Editing a nanobody against a Sphingobacterium DUF4833 protein

The starting design was a nanobody modelled against a DUF4833 domain-containing protein from Sphingobacterium. It sat with CDR2 against a helical patch of the target, CDR3 between that patch and a glycine-rich loop, and CDR1 on neighbouring hydrophobic residues. All structures and binding outcomes described here came from computational prediction, not measurement.

Target sequence: MKNLINSIYLLFCTAISSFAQEGYPTPAINPKFLFYIQHSEGHNTYVYEANMIDKLNFDNKNPIKNYRILYDKNGEIRPLTGIQQKFAYGIKSKELENNTFEIKIVSYANQPLYLKIDKTGKPYVETVVNGHKLNLQRIFIKQKEGTSGLGTQVEYLLFYGTDHYGKKVHEKLIP

Starting nanobody: QVQLQESGGGLVQAGGSLRLSCAASGNIFSLNAMGWYRQAPGKEREFVAAISREGETEYADSVKGRFTISRDNAKNTVYLQMNSLKPEDTAVYYCASIFLEYWGQGTQVTVSS

Computed backbone of the complex, before any changes:
């Protein structure tokens, strides 16, 4: 009995250590959640949600809203600054057909995203990375670890999501 | 790797001009938007100016019409031309990568009356 309990405890601790390997907090998921962007340094997290005017329709002018989560400040939620919106994490959108939008992050317009809604009214974002289509959930930006207190560079991006069958997948992109 | 090196600060009389330079290196992803921030003693760091890779600009209201941000993409250099300087412009000025939310070591600008 005592040895079995110790074995279960060790197995449970090993599983926790495996998940903590990334060490990055995960934003809460809600029905309007689309994806988030997260940086390796400081866990800066930018969340994108569908901006719906009713159960089935996006706001055509502003189909996505975003905010940031400050995990170093106990998960405080704040809006993006105007400069962050205009020059970094903002969204430019173009309506393609009923309830479908081409979405571009202003600082990474070479990676188009497609905002769609499924038959149950759930919004999602689709993109193609390395020739593979995925329903996007996370963009992880790996910054090269500090060469100075304020300076780093982007080493790669990871695009996490699900494939057509709902299987969790990811794609690596070296910019 | 991205590195930011500011230069061009100094002491200047009110009404004078200075030109700050920021030499940047790194991949295009890090250099899509660059800017200047400043911090006066006892105050929070504040936004001054930003410029996109395509040349679109934005300014803080307190410097609009007096300061001009520009960039030379061939040299990976960002400039801040500061005209009609006021004692209230006294601060450490930081060049920044807006996308990565980081900045350099800073250069002191002191405007005397």
């Amino acid at each position: 009995m005592k040895n079995l309990i110790n074995s279960i405890y060790l197995l449970f601790c090993t599983a926790i250590s495996s998940f903590a390997q990334e060490g990055y907090p995960t934003p809460a998921i809600n029905p309007k959640f689309l994806f988030y962007i997260q940086h390796s340094e400081g866990h800066n997290t930018y969340v994108y949600e569908a901006n719906m005017i009713d159960k089935l329709n996006f706001d055509n002018k502003n189909p996505i809203k975003n905010y940031r989560i400050l995990y170093d400040k106990n998960g405080e939620i704040r809006p993006l600054t105007g400069i962050q919106q205009k020059f970094a994490y903002g969204i430019k959108s173009k309506e393609l057909e009923n309830n479908t939008f081409e979405i571009k992050i202003v600082s990474y317009a070479n990676q188009p995203l497609y905002l769609k809604i499924d038959k149950t009214g759930k919004p999602y974002v689709e993109t193609v990375v390395n020739g593979h289509k995925l329903n996007l959930q996370r963009i992880f930006i790996k910054q090269k670890e500090g060469t100075s207190g304020l300076g780093t560079q982007v080493e790669y991006l990871l695009f996490y999501g699900t494939d057509h069958y709902g299987k969790k997948v990811h794609e690596k992109l070296i910019p | 790797q991205v590195q930011l090196q500011e230069s061009g600060g100094g002491l200047v009389q009110a009404g004078g001009s200075l030109r700050l330079s920021c030499a940047a290196s790194g991949n295009i992803f890090s250099l899509n938007a660059m800017g200047w921030y400043r911090q006066a003693p006892g105050k929070e760091r504040e936004f001054v100016a930003a410029i996109s890779r395509e040349g679109e600009t934005e300014y803080a209201d307190s410097v609009k019409g007096r300061f001009t941000i520009s960039r030379d993409n061939a040299k990976n250099t960002v400039y801040l031309q500061m005209n009609s300087l006021k004692p209230e412009d006294t601060a450490v000025y930081y060049c920044a990568s807006i996308f990565l939310e980081y900045w350099g070591q800073g250069t002191q600008v002191t405007v005397s009356s």

Residues are numbered sequentially along each chain, not by an antibody scheme. The binder's A33, A50 and S52 gathered around target F87, its F47 and I98 met target I83, and its E58 formed a salt bridge with target K86. In CDR3, F99 and L100 supplied hydrophobic contacts, E101 hydrogen-bonded to target Y46 and Q84, and Y102 lay along the target loop at L150. Each round edited the baseline, meaning the best design so far, and was judged against it.

Round 1 combined A50→S, E56→D and F99→L, and was predicted to be severely damaging. Binder F99 had nestled among target H39, A88, Y89, S107 and I141, while A50 rested on target F87 and E56 only grazed target K86 and F87. The variant could not be placed reliably, so its contacts were unknown and no single edit could be blamed.

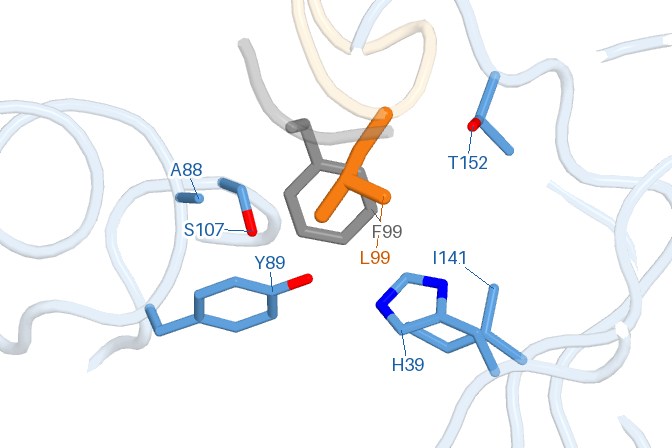
F99→L near target H39, A88, Y89, S107 and I141, with the old side chain in gray, the new one in orange and target residues in blue. Only one of the repeated predictions is pictured each time, with dashes for its possible hydrogen bonds; a bond that most other predictions lack is treated as absent in the text.

In round 2, E58→I with L100→S was also predicted to be severely damaging. Binder E58 had paired with target K86 and leaned on I83 and F87, and binder L100 had touched target Q143 and V154. No dependable pose emerged. Removing a charge partner and a hydrophobic contact together offered a plausible explanation.

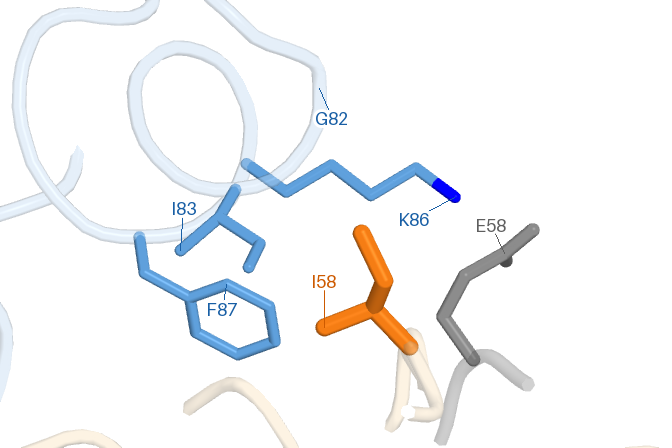
E58→I beside target I83, K86 and F87.

Round 3 tried F29→L alone, which was predicted to be damaging. The binder's ring had lain against target Y108, V154, L157 and P175, and without it the placement became uncertain. Leucine, though hydrophobic, may have been too small to span that patch.

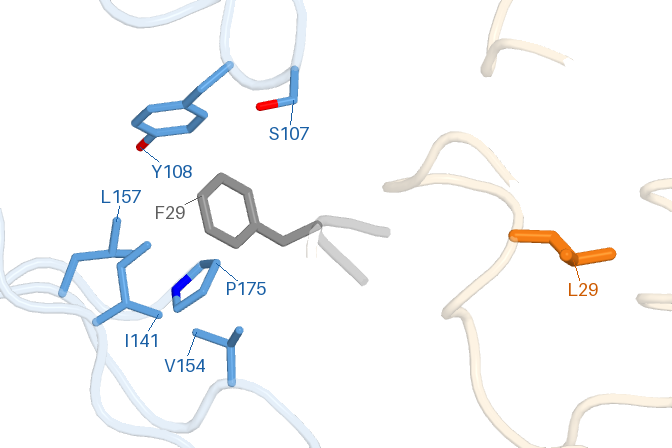
F29→L laid onto the baseline pose, near target Y108, V154, L157 and P175.

For round 4, F29→G and I51→R together were predicted to be damaging. Glycine removed the side chain that had faced target Y108, and arginine put a charge where binder I51 had only skimmed target F87. With no trustworthy pose, the two effects could not be separated.

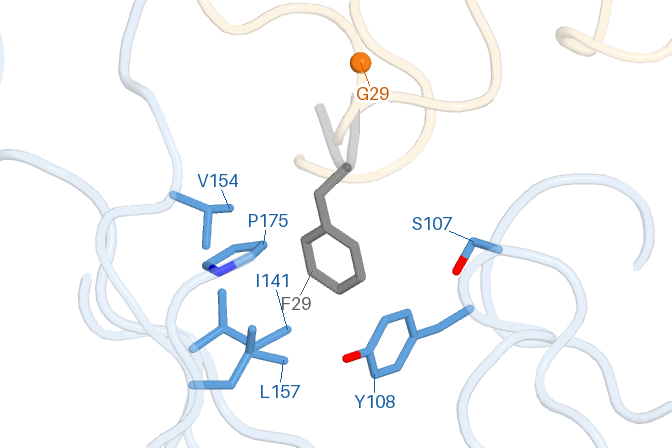
F29→G overlaid on the baseline pose, with target Y108, V154, L157 and P175.

Round 5 brought F29→K, S30→G and Y102→F, a set predicted to be damaging. Lysine seemed a poor match for the hydrophobic surface under binder F29. Binder S30 had no stable partner, while Y102, now stripped of its hydroxyl, had rested on target L150, G151 and T152. The variant's position was unresolved.

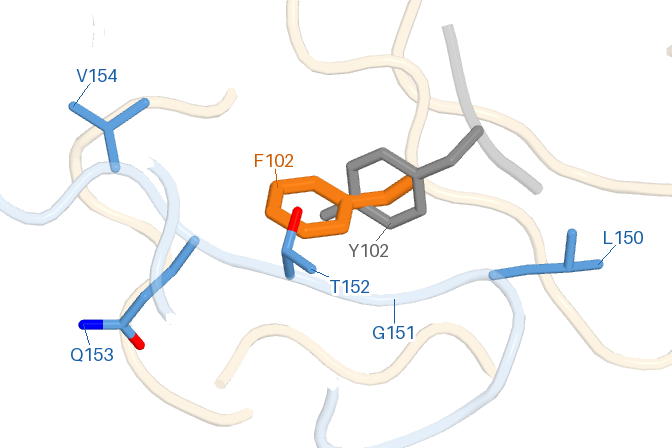
Y102→F laid onto the baseline pose, beside target L150, G151 and T152.

Pairing S52→L with Y102→F in round 6 was predicted to be severely damaging. The small binder S52 had sat directly against target F87, so leucine may have crowded that ring. No reliable pose was available to check this, and the lost tyrosine hydroxyl could also have mattered.

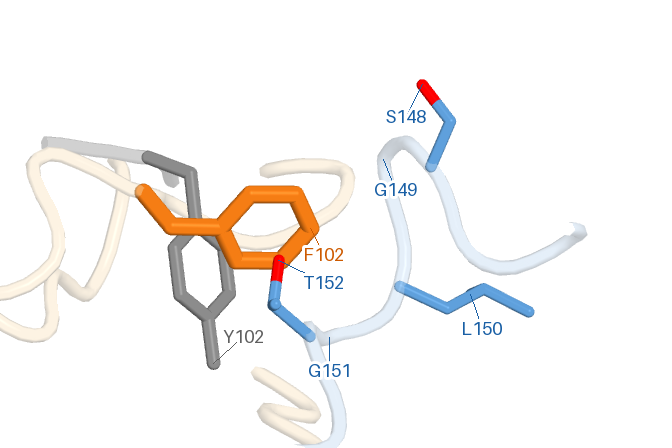
Y102→F by the target loop from S148 to T152.

Round 7, I98→M with L100→Q, was predicted to be highly damaging. Binder I98 had contacted target I83, and binder L100 target Q143 and V154, but the variant found no clear placement. As in round 2, position 100 had become polar, which suggested a need for hydrophobicity there, although neither round isolated it.

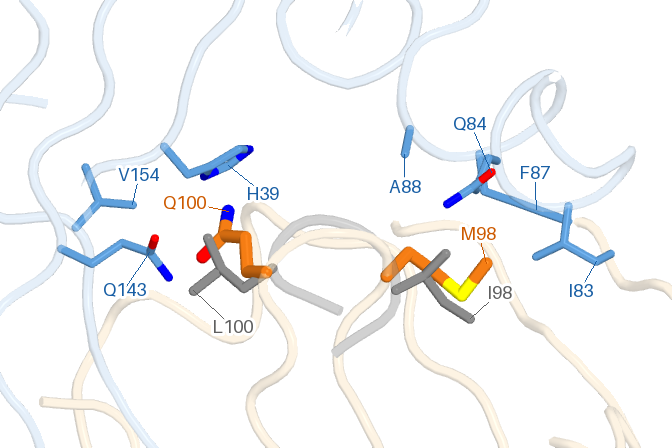
L100→Q and I98→M overlaid on the baseline pose, near target I83, Q84, Q143 and V154.

In round 8, F29→G by itself was predicted to be damaging. Nothing remained of the side chain that had covered target Y108, V154, L157 and P175, and the pose was again uncertain. This edit thus did harm even without the arginine that accompanied it in round 4.

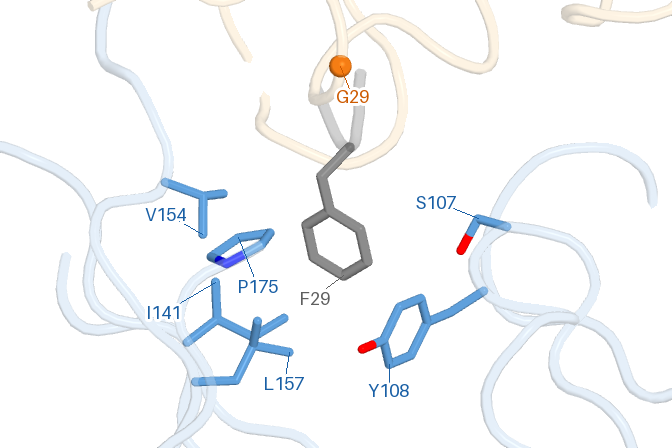
F29→G on the baseline pose, facing target Y108, V154, L157 and P175.

Round 9 introduced L31→I, E54→D and L100→F, which together were predicted to be damaging. Of these binder positions, only 100 had made steady contact, with target Q143 and V154. The variant could not be positioned with confidence, and the old contacts did not reveal which edit was responsible.

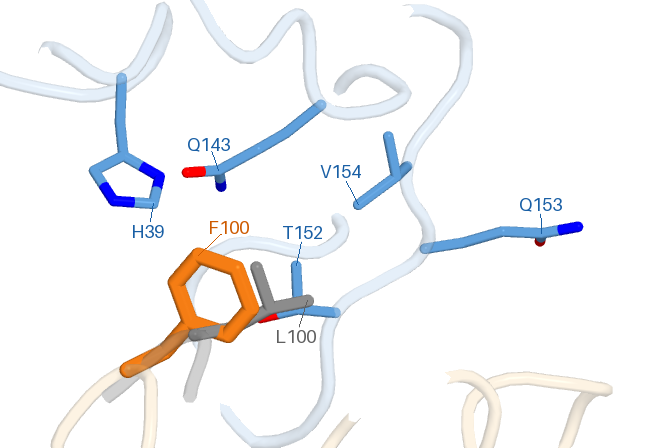
L100→F among target H39, Q143, T152 and V154.

The lone edit of round 10, A50→V, was predicted to be tolerated, leaving the design about level with the baseline. Valine touched target F87 just as alanine had, so there appeared to be room for a little more bulk but no reward for it. The starting design remained the baseline.

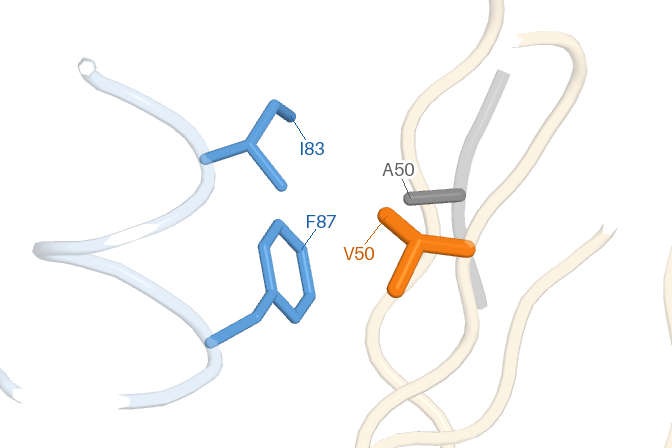
A50→V next to target I83 and F87.

Round 11 made L31→I and L100→F, and the pair was predicted to be advantageous. Binder F100 kept target Q143 and V154 and also reached H39 and T152, whereas binder I31 still had no steady partner. Elsewhere, binder L4 met target L150, F29 met target I141, and S30 hydrogen-bonded to the backbone of target T152. Hydrogen bonds from binder N32 to target S107 and from E101 to target Y46 disappeared, as did the contact of Y102 with target G151.

The larger ring probably filled its site better, though it was never tested alone. Round 9 had differed only by E54→D, implicating that edit for reasons the contacts did not explain. Both L31→I and L100→F entered the baseline.

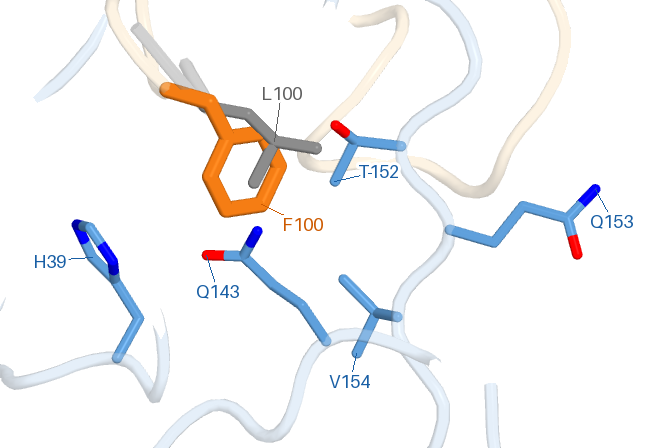
L100→F with target H39, Q143, T152, Q153 and V154.

In round 12, F29→I plus F100→Y was predicted to be severely damaging. Binder F29 had covered target Y108, I141, V154 and L157, and F100 had sat among target H39, Q143, T152 and V154. No convincing pose remained. The added hydroxyl may have fitted poorly, but replacing F29 had already been costly on its own.

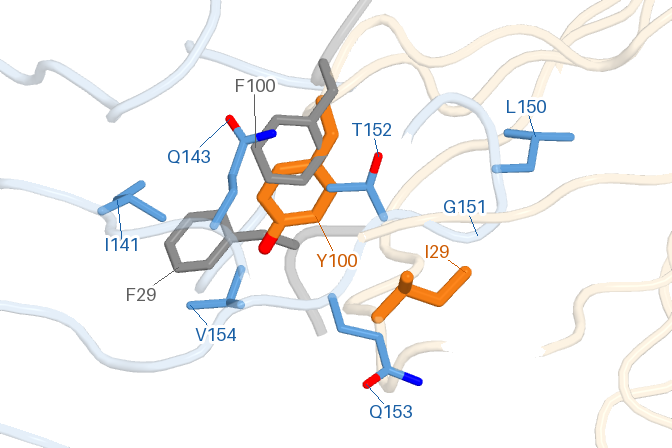
F100→Y and F29→I laid onto the baseline pose, near target I141, Q143, T152 and V154.

Round 13 combined N27→S, S52→T and T57→P, and was predicted to be damaging. The nanobody adopted a different pose, in which S27 lacked the hydrogen bond that N27 had made to the backbone of target V154. Binder T52 touched target K86 as well as F87, while P57, like the threonine before it, only brushed them. The lost bond may have contributed, but the rearrangement obscured the cause.

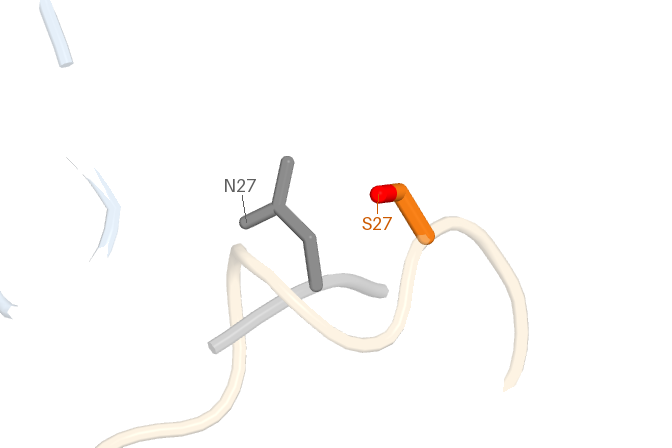
N27→S with the old binder laid onto the new pose and no target residue close enough to draw.

G26→S, the only edit in round 14, was predicted to be advantageous. Glycine had grazed target T152 and Q153, and serine merely grazed Q153, although neighbouring binder S25 gained a contact with target G151. Direct contacts explained little; serine may have helped by restricting the flexibility of CDR1. The edit was carried forward.

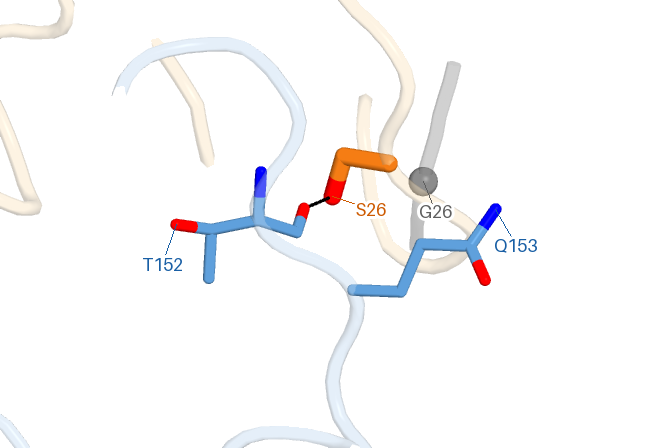
G26→S near target T152 and Q153.

Round 15 tested F99→L alone, and it was predicted to be damaging. Leucine retained the backbone hydrogen bond to target Y89 and the packing against A88 and Y89, but no longer reached H39, S107 or I141. Binder S25 and Y102 also lost touch with target G151 and T152, respectively. In this setting, the smaller side chain apparently left the site underfilled.

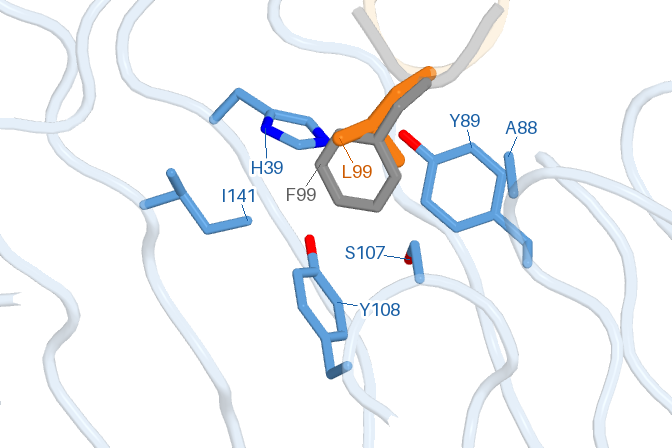
F99→L among target H39, A88, Y89, S107, Y108 and I141.

For round 16, F29→L, I31→V and F99→L were predicted to be severely damaging. In this baseline, binder F29 no longer had a steady contact, and it was I31 that lay on target S107 and Y108. Neither L29 nor V31 engaged the target, and L99 again fell short of target H39 and I141. Binder A24 and M34 picked up target L150, while S25 and Y102 lost contacts along the same loop. Shortening both side chains that met target S107 may have compounded the harm.

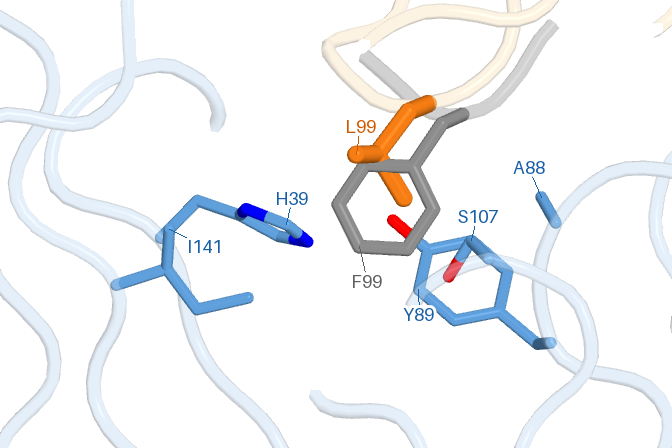
F99→L beside target H39, A88, Y89, S107 and I141.

Round 17 paired F99→I with Y102→F, a combination predicted to be highly damaging. Binder F99 had occupied the site by target A88 and Y89, and Y102 had lain on target G149, L150 and T152. The variant had no dependable placement. Isoleucine's branching near the backbone might have suited the site poorly, but the tyrosine edit could equally have contributed.

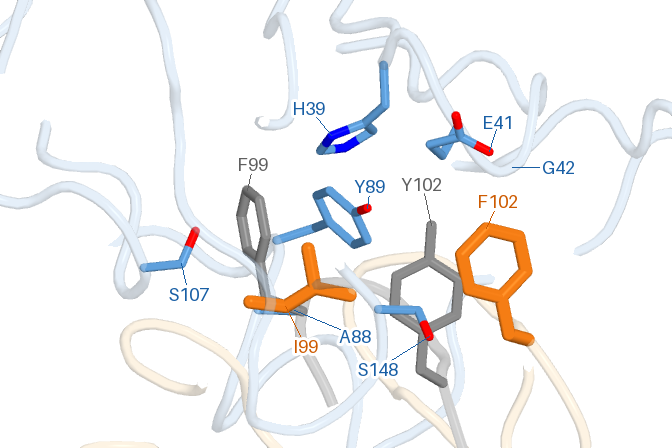
F99→I and Y102→F near target H39, E41, A88, Y89 and S148.

In round 18, N32→D, E54→G and F99→L together were predicted to be advantageous. The pose shifted, and binder L99 lay against target A88, Y89, S107 and Y108, giving up H39 and I141 but keeping its backbone bond to Y89. Binder S26 gained a hydrogen bond to target Q153, I31 packed against that same residue, and A50 reached target I83. Packing was lost between binder S25, E56 and C95 and target G151, K86 and L150, respectively.

Binder positions 32 and 54 had no steady contact before or after. Yet F99→L alone had hurt this same baseline, so one or both of those edits made the difference, perhaps by letting the loops settle differently. All three were kept.

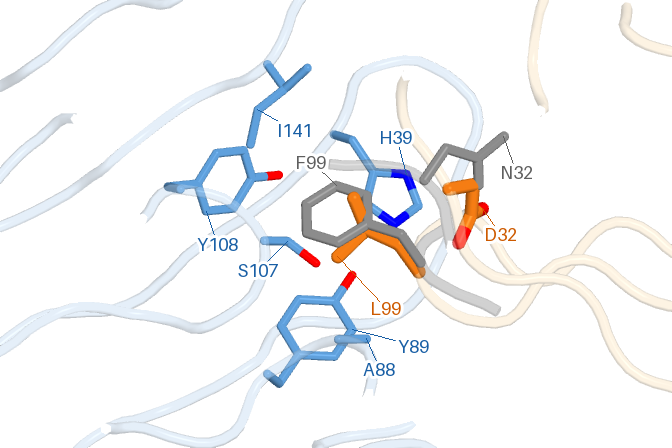
F99→L and N32→D, with target A88, Y89, S107 and Y108 among the residues drawn.

The best design overall came from round 18 and was predicted to be far better than the start. It carried G26→S, L31→I, N32→D, E54→G, F99→L and L100→F.

Final nanobody: QVQLQESGGGLVQAGGSLRLSCAASSNIFSIDAMGWYRQAPGKEREFVAAISRGGETEYADSVKGRFTISRDNAKNTVYLQMNSLKPEDTAVYYCASILFEYWGQGTQVTVSS

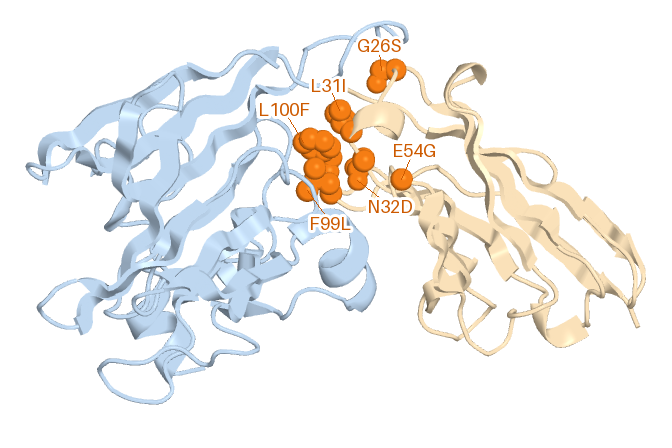
The whole final complex, with the target in pale blue, the binder in pale orange and side chains that differ from the start as orange spheres.

On the target's helical patch, the predictions favored compact binder residues at 33, 50 and 52 around target F87, with either alanine or valine acceptable at 50. Hydrophobic F47 and I98 covered target I83, and glutamates at 56 and 58 formed salt bridges with target K86. Most of these preferences rested on modelled contacts and combined edits, not isolated tests.

In CDR3, the predictions favored a hydrophobic residue at 99, backbone-bonded to target Y89, and phenylalanine at 100, which ended against target H39, I141 and Q143. Leucine at 99 came out ahead only alongside D32 and G54. Polar groups completed the final interface: binder E101 hydrogen-bonded to target N44, Y46 and Q84 and paired with R68, Y102 bonded to target E41 and Q143, and R53 in CDR2 bonded to the backbone of target S107. In CDR1, the favored S26 and I31 both met target Q153.

The predictions disfavored replacing binder F29 while it covered the patch at target Y108, and shrinking F99 in isolation. Variants with a polar group at 100, a larger residue at 52, phenylalanine at 102, aspartate at 54 or no acid at 58 also fared poorly, though each carried other edits as well.